# Tuning a minibinder against a thioredoxin-like protein

The target is a thioredoxin-like fold domain-containing protein from the Cyanobacteriota/Melainabacteria group.

Target sequence, possibly one domain of the full protein: MKVKVFGKPGCEFCKTTMKKFETFLSRWEIKPEEVGLTFFDMETADGLAEGAFYSVTKIPSTVIEQDSDVLAHWHGKVPLSSEFQKFFEALKPASKGEVN

Starting minibinder, 93 residues: SMGDVRNAKKKVKKLPANSPKVSLMVKVVIYLLTKYLTKIMKGHPPTKAQIAVLKDTKKDLKKDLKKGSTSKLDKVLINILIDIIETIIKAYQ

The predicted pose of the binder on its target:
């Protein structure tokens, strides 16, 4: 599963979006190797190209993708935890019966 | 054909995407085509909307060939990128 956040270094809402996912994944004890959380800097060639691929025209934008399927797209807003947590339910250790 | 797409991916991989002499626009197109070709090689062909984006990208590149400010290196790279775009469009039009 991949979480792609599109933004710029000076964008406060973009930083909030990244922090929100980082805090959420840590709180749910989801292993870092199970979720690729990446910031795409739209001031770089690579970030601009990635944004063009997903039709990103506003920041922050967030794409959740699994096996090349886009599961969710928030365009020009910070996602709510209640809107995205469902995509991570199967990754939560408690749902697997694991002991922390 | 898949052989033509595979050859196009090899071509784009060899392009000097990190050179400071290459313009931002050319770098962006190199990265964009790399992503399309990688997805195709993984069994994810471009959608009709993505083919339309590639046609628009080709038009923008052709405009840049005509600009006096476009460097000789950029013109060489732009012609290679146009050929790669045409290969993708022909395979999936």
């Amino acid at each position: 599963m991949k979480v792609k956040v599109f933004g710029k270094p000076g964008c406060e809402f973009c930083k909030t979006t990244m922090k929100k996912f980082e805090t959420f994944l840590s709180r749910w004890e989801i292993k870092p190797e199970e979720v690729g959380l990446t910031f795409f800097d739209m001031e770089t060639a690579d970030g601009l190209a990635e944004g063009a691929f997903y039709s990103v025209t506003k920041i922050p934008s967030t794409v959740i993708e699994q096996d090349s399927d886009v599961l969710a797209h928030w365009h020009g807003k910070v996602p709510l935890s209640s809107e995205f947590q469902k995509f991570f339910e199967a990754l939560k250790p408690a749902s697997k019966g694991e002991v922390n | 054909s898949m052989g033509d797409v595979r050859n196009a991916k090899k071509k784009v991989k060899k392009l000097p995407a990190n050179s400071p002499k290459v313009s931002l626009m050319v770098k962006v197109v190199i990265y964009l085509l790399t992503k399309y070709l990688t997805k195709i090689m993984k069994g994810h062909p471009p959608t009709k909307a993505q083919i339309a984006v590639l046609k628009d990208t080709k038009k923008d590149l052709k405009k840049d060939l005509k600009k006096g400010s476009t460097s000789k290196l950029d013109k060489v790279l732009i012609n290679i990128l146009i050929d790669i775009i045409e290969t993708i469009i022909k395979a999936y039009q």

The site centres on a helical stretch of the target, where Ala45, Leu48, Ala49, Ala52 and Phe53 form a hydrophobic patch beside the acidic Asp46 and Glu50. The binder lays its second helix along this patch, and a binder loop reaches target Ser68.

All structures and outcomes here are computed, with each verdict coming from a predicted interface rather than an experiment. Each candidate adds a mutation to the current lead, the best design so far.

## 1. What does p.His44Lys do?

In the starting design, binder His44 sits in a loop and rests against target Ser68.

Result: Computed binding is about the same, so the current lead stays. Lys44 forms a salt bridge with target Asp69 in place of the Ser68 contact, apparently an even trade.

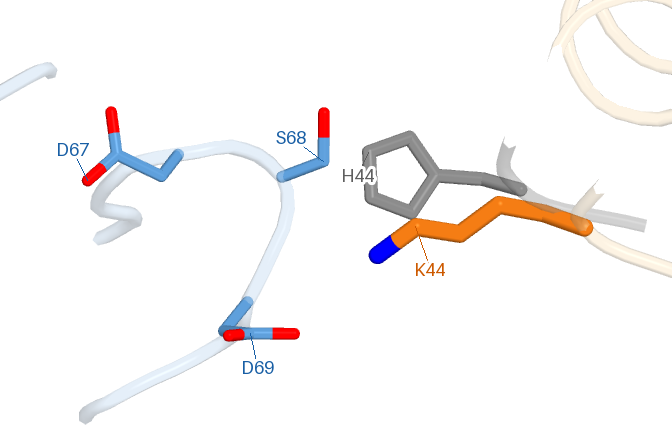
The p.His44Lys site, with the old side chain in gray, the new one in orange, and target Asp67, Ser68 and Asp69 in blue. Here and below, any dashes link polar atoms that lie close in one sampled model; a bond that most other predictions lack is treated as absent in the text.

## 2. How does p.Gln50Phe fare?

Gln50, on the binder's third helix, only grazes target Phe53.

Result: Computed binding goes down sharply, and Gln50 stays. The binder can no longer be placed reliably on the target. A bulky ring may not fit at this edge, though no dependable structure confirms that.

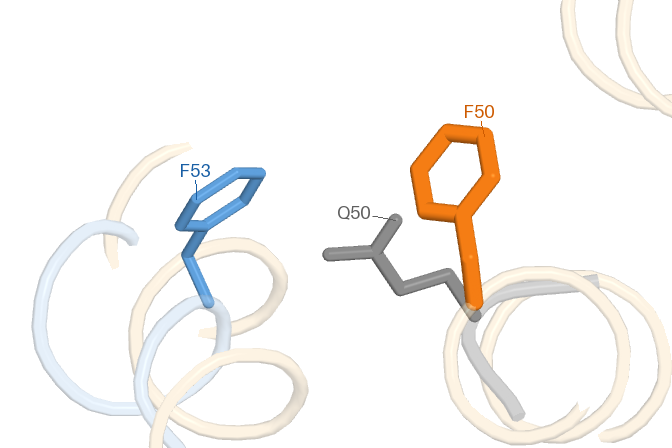
The p.Gln50Phe variant laid onto the earlier design's pose, with target Phe53.

## 3. What follows from p.Lys27Phe?

Binder Lys27, on the second helix, makes a marginal contact with target Ala45.

Result: Computed binding goes far down, and the mutation is dropped. No trustworthy arrangement of the complex emerges, so contacts cannot tell us whether the lost charge or the added ring is responsible.

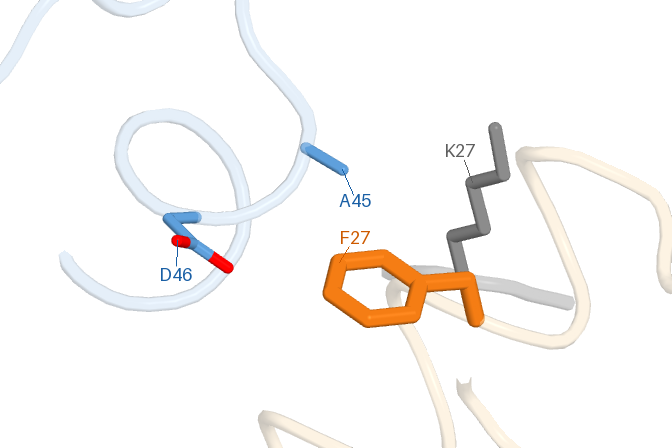
The p.Lys27Phe site with target Ala45 and Asp46.

## 4. What happens with p.Val28Leu?

Val28, on the binder's second helix, nestles against target Ala45, Leu48 and Ala49.

Result: Computed binding goes down steeply, so valine stays. The binder's placement becomes uncertain. Leucine is only one carbon larger, which suggests that the helices meet too closely here to accept a longer, differently branched side chain.

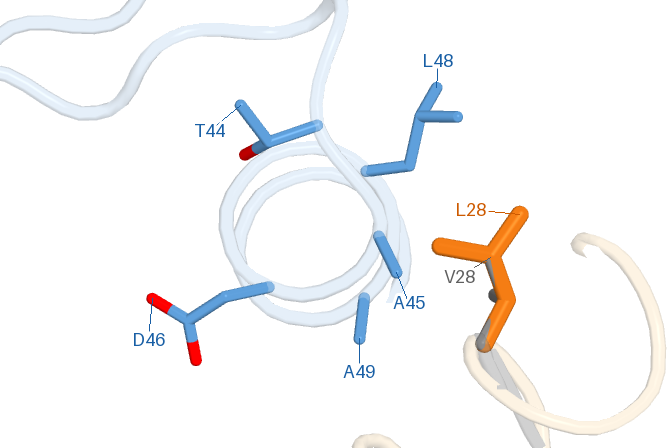
The p.Val28Leu variant laid onto the earlier design's pose, with target residues including Ala45, Leu48 and Ala49.

## 5. What is the effect of p.Lys72Ala?

Lys72 lies on the binder's fourth helix and has no consistent contact with the target.

Result: Computed binding goes up, and this candidate becomes the current lead. Ala72 makes no lasting target contact either, so the contacts do not explain the gain.

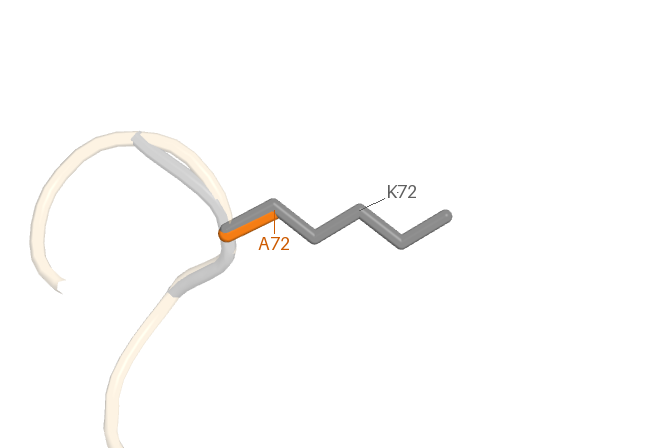
The p.Lys72Ala site, with the old binder laid onto the new pose and no target residue close enough to draw.

## 6. How does p.Thr47Ser compare?

Binder Thr47 is a loop residue without a regular partner on the target.

Result: Computed binding holds about level, and the current lead is unchanged. Serine also stays clear of the target, so the missing methyl group probably matters little.

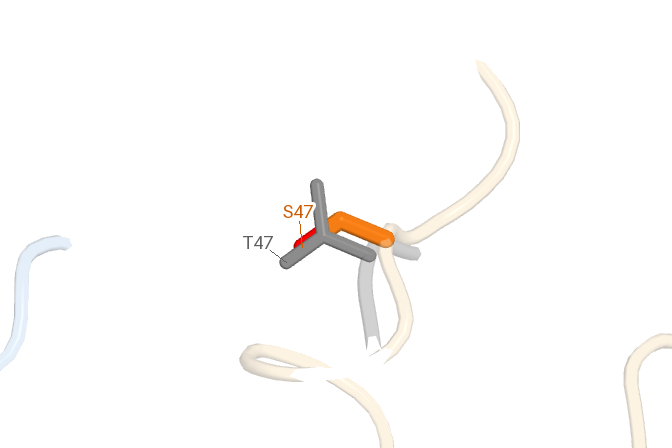
The p.Thr47Ser site, with no target residue close enough to draw.

## 7. What does p.Tyr31Lys do?

Tyr31, on the binder's second helix, leans against target Ala45 and Asp46.

Result: Computed binding goes up by a large margin, and Lys31 joins Ala72 in the current lead. Lysine keeps both contacts and adds a salt bridge to Asp46. It probably suits this spot because its carbon chain can pack while its positive tip pairs with the acid. Nearby, binder Lys35 gives up its own bridge to Asp46 and its contact with target Ala49, and now lies near the like-charged target Lys4.

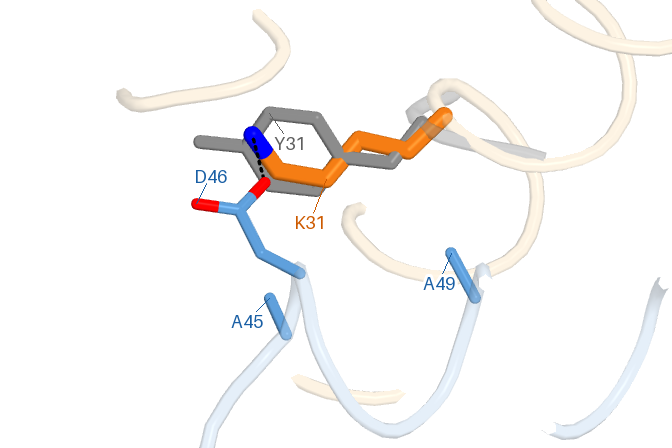
The p.Tyr31Lys site with target Ala45, Asp46 and Ala49.

## 8. How does p.Tyr36Ile fare?

Binder Tyr36, further along the second helix, sits against target Phe53.

Result: Computed binding goes up, so Ile36 is carried forward. Isoleucine still touches Phe53, while binder Gln50 now packs against that residue and hydrogen-bonds to its backbone. The smaller hydrophobic side chain may let Gln50 settle closer.

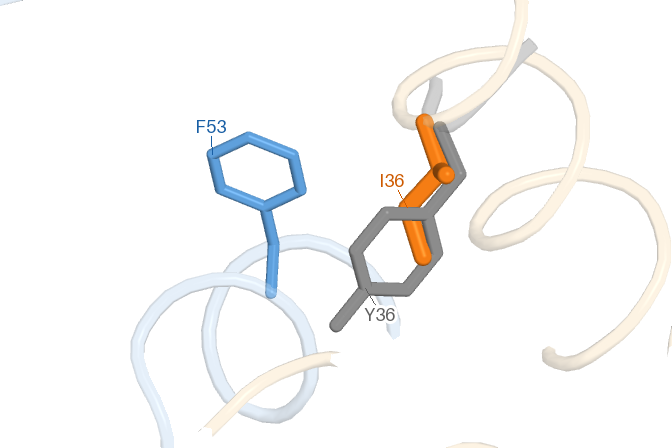
The p.Tyr36Ile site with target Phe53.

## 9. What follows from p.Gln50Ala?

In the current lead, binder Gln50 holds target Phe53 through both packing and a hydrogen bond to its backbone.

Result: Computed binding goes down, and glutamine is retained. Alanine loses both interactions, the likely cause. Since phenylalanine also fared poorly in the starting design, this position seems to favor a flexible side chain with a polar tip.

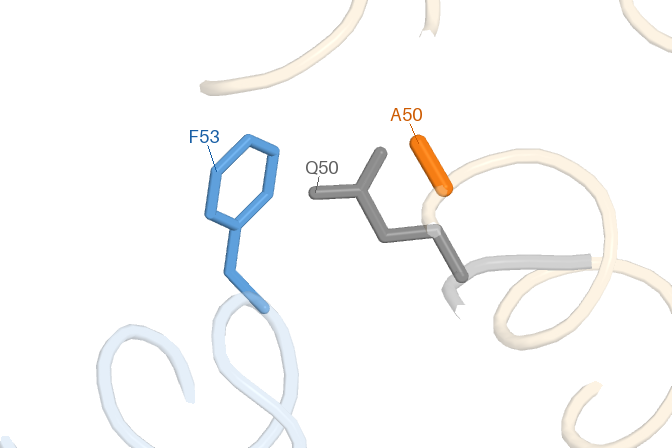
The p.Gln50Ala site with target Phe53.

## 10. What happens with p.Leu24Pro?

Leu24, early in the binder's second helix, covers target Ala45 and Leu48.

Result: Computed binding goes down heavily, and the candidate is set aside. Pro24 has no stable target contact, and binder Lys35 is no longer near target Lys4. Lost hydrophobic packing is a likely cause, and proline, which lacks a backbone hydrogen-bond donor, may also disturb the helix.

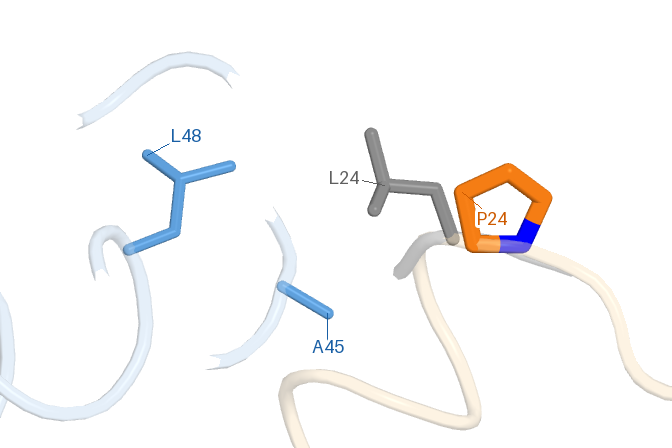
The p.Leu24Pro site with target Ala45 and Leu48.

## 11. What is the effect of p.Leu32His?

Binder Leu32, midway along the second helix, presses against target Ala52 and Phe53.

Result: Computed binding goes down, leaving the current lead in place. Histidine keeps both contacts and even reaches target Ala49. Its polar ring is probably a poorer match for this hydrophobic surface, despite touching more of it.

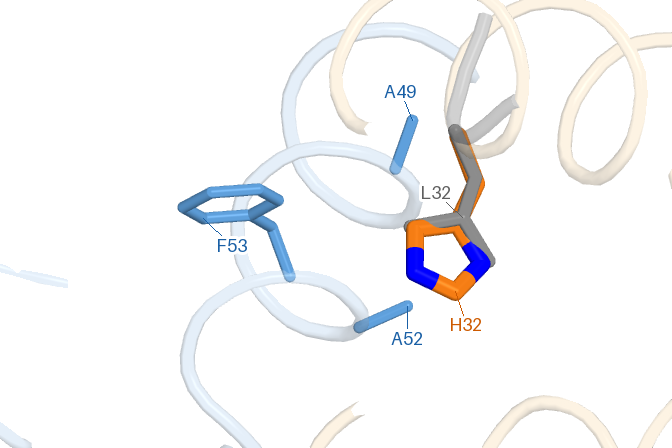
The p.Leu32His site with target Ala49, Ala52 and Phe53.

## 12. How does p.Val53Asn compare?

Val53, on the binder's third helix, just brushes target Ala52 and Ser55.

Result: There is little change in computed binding, and valine stays. Asparagine hydrogen-bonds to the backbone of target Ala52, but at the rim of the interface that may merely replace a bond to water.

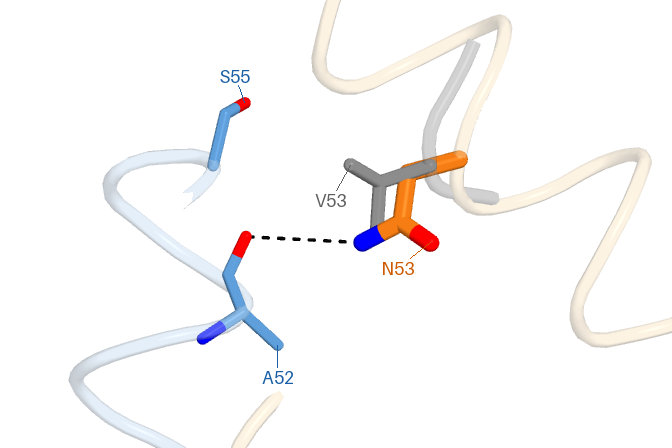
The p.Val53Asn site with target Ala52 and Ser55.

## 13. What does p.His44Tyr do?

The binder's loop residue His44 still lies against target Ser68 in the current lead.

Result: Computed binding stays roughly where it was, so the mutation is not kept. Tyrosine makes the same contact, and its larger ring seems to find nothing more to hold.

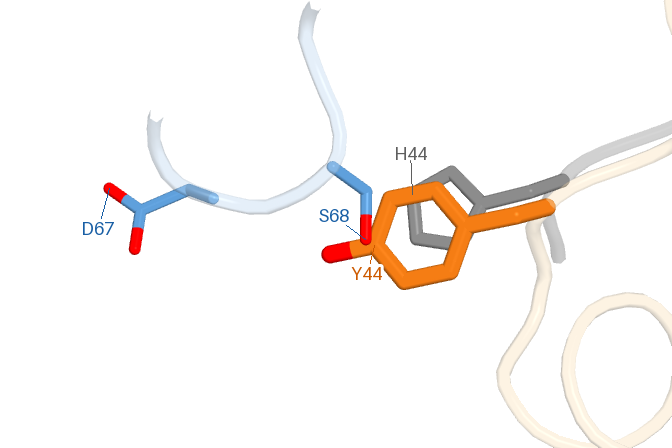
The p.His44Tyr site with target Asp67 and Ser68.

## 14. How does p.Leu32Gln fare?

Leu32, on the binder's second helix, meets target Ala52 and Phe53 with a purely nonpolar side chain.

Result: Computed binding goes down sharply, and Leu32 remains. Glutamine touches Ala52 but loses Phe53. Both polar replacements appear ill suited here, and histidine may have cost less because it kept contact with Phe53.

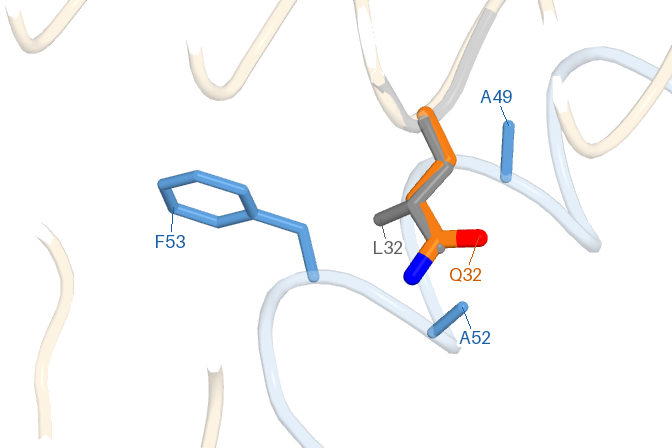
The p.Leu32Gln site with target Ala49, Ala52 and Phe53.

## 15. What follows from p.Thr34Lys?

Thr34 is on the binder's second helix but has no persistent target contact.

Result: Computed binding is essentially unchanged, and threonine stays. Lys34 finds no partner either, suggesting that extra positive charge on this helix is not enough by itself.

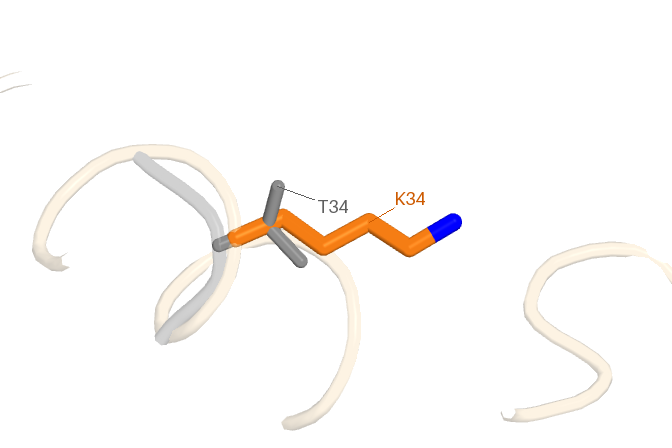
The p.Thr34Lys site, with no target residue close enough to draw.

## 16. What happens with p.His44Leu?

This mutation puts a nonpolar side chain in the binder loop where His44 touches target Ser68.

Result: Computed binding hardly moves, and the current lead stands. Leu44 only skims Ser68, and binder Lys39 loses its hydrogen bond to that residue. Binder Lys35 gains contact with target Ala49 and is no longer close to target Lys4. These shifts may cancel, or each may matter little.

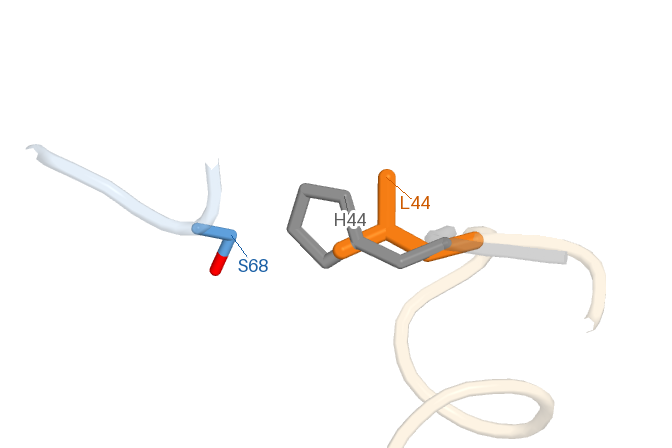
The p.His44Leu site with target Ser68.

## The resulting design

The best design is candidate 8, carrying p.Tyr31Lys + p.Tyr36Ile + p.Lys72Ala. Its computed binding is far above that of the start, and its interface is predicted with confidence.

Final sequence: SMGDVRNAKKKVKKLPANSPKVSLMVKVVIKLLTKILTKIMKGHPPTKAQIAVLKDTKKDLKKDLKKGSTSALDKVLINILIDIIETIIKAYQ

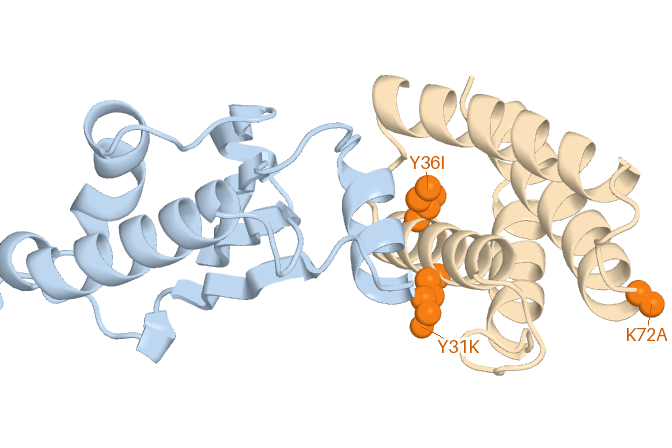
The whole final complex, with the target in pale blue, the binder in pale orange and the side chains that differ from the start as orange spheres.

## What this target wants from a binder

The predictions favor a helix with a closely fitted aliphatic face. Binder Leu24 and Val28 cover the patch around target Ala45 and Leu48, while binder Leu32 and Ile36 meet target Phe53. At position 36, isoleucine is preferred to tyrosine.

Around that core, they favor long polar side chains with specific partners: binder Lys31 for target Asp46, and binder Gln50 for the backbone of target Phe53. Binder Lys35 and Lys39 pair with target Glu50 and Ser68, respectively, though neither lysine was mutated. Away from the interface, alanine is preferred to lysine at binder position 72, for unclear reasons.

On the binder, the predictions argue against proline at 24, leucine at 28, polar residues at 32, phenylalanine at 27 or 50, and trimming Gln50 to alanine. Positions 34, 44, 47 and 53 tolerate the replacements tried, but even a new salt bridge or hydrogen bond at the rim leaves computed binding about the same.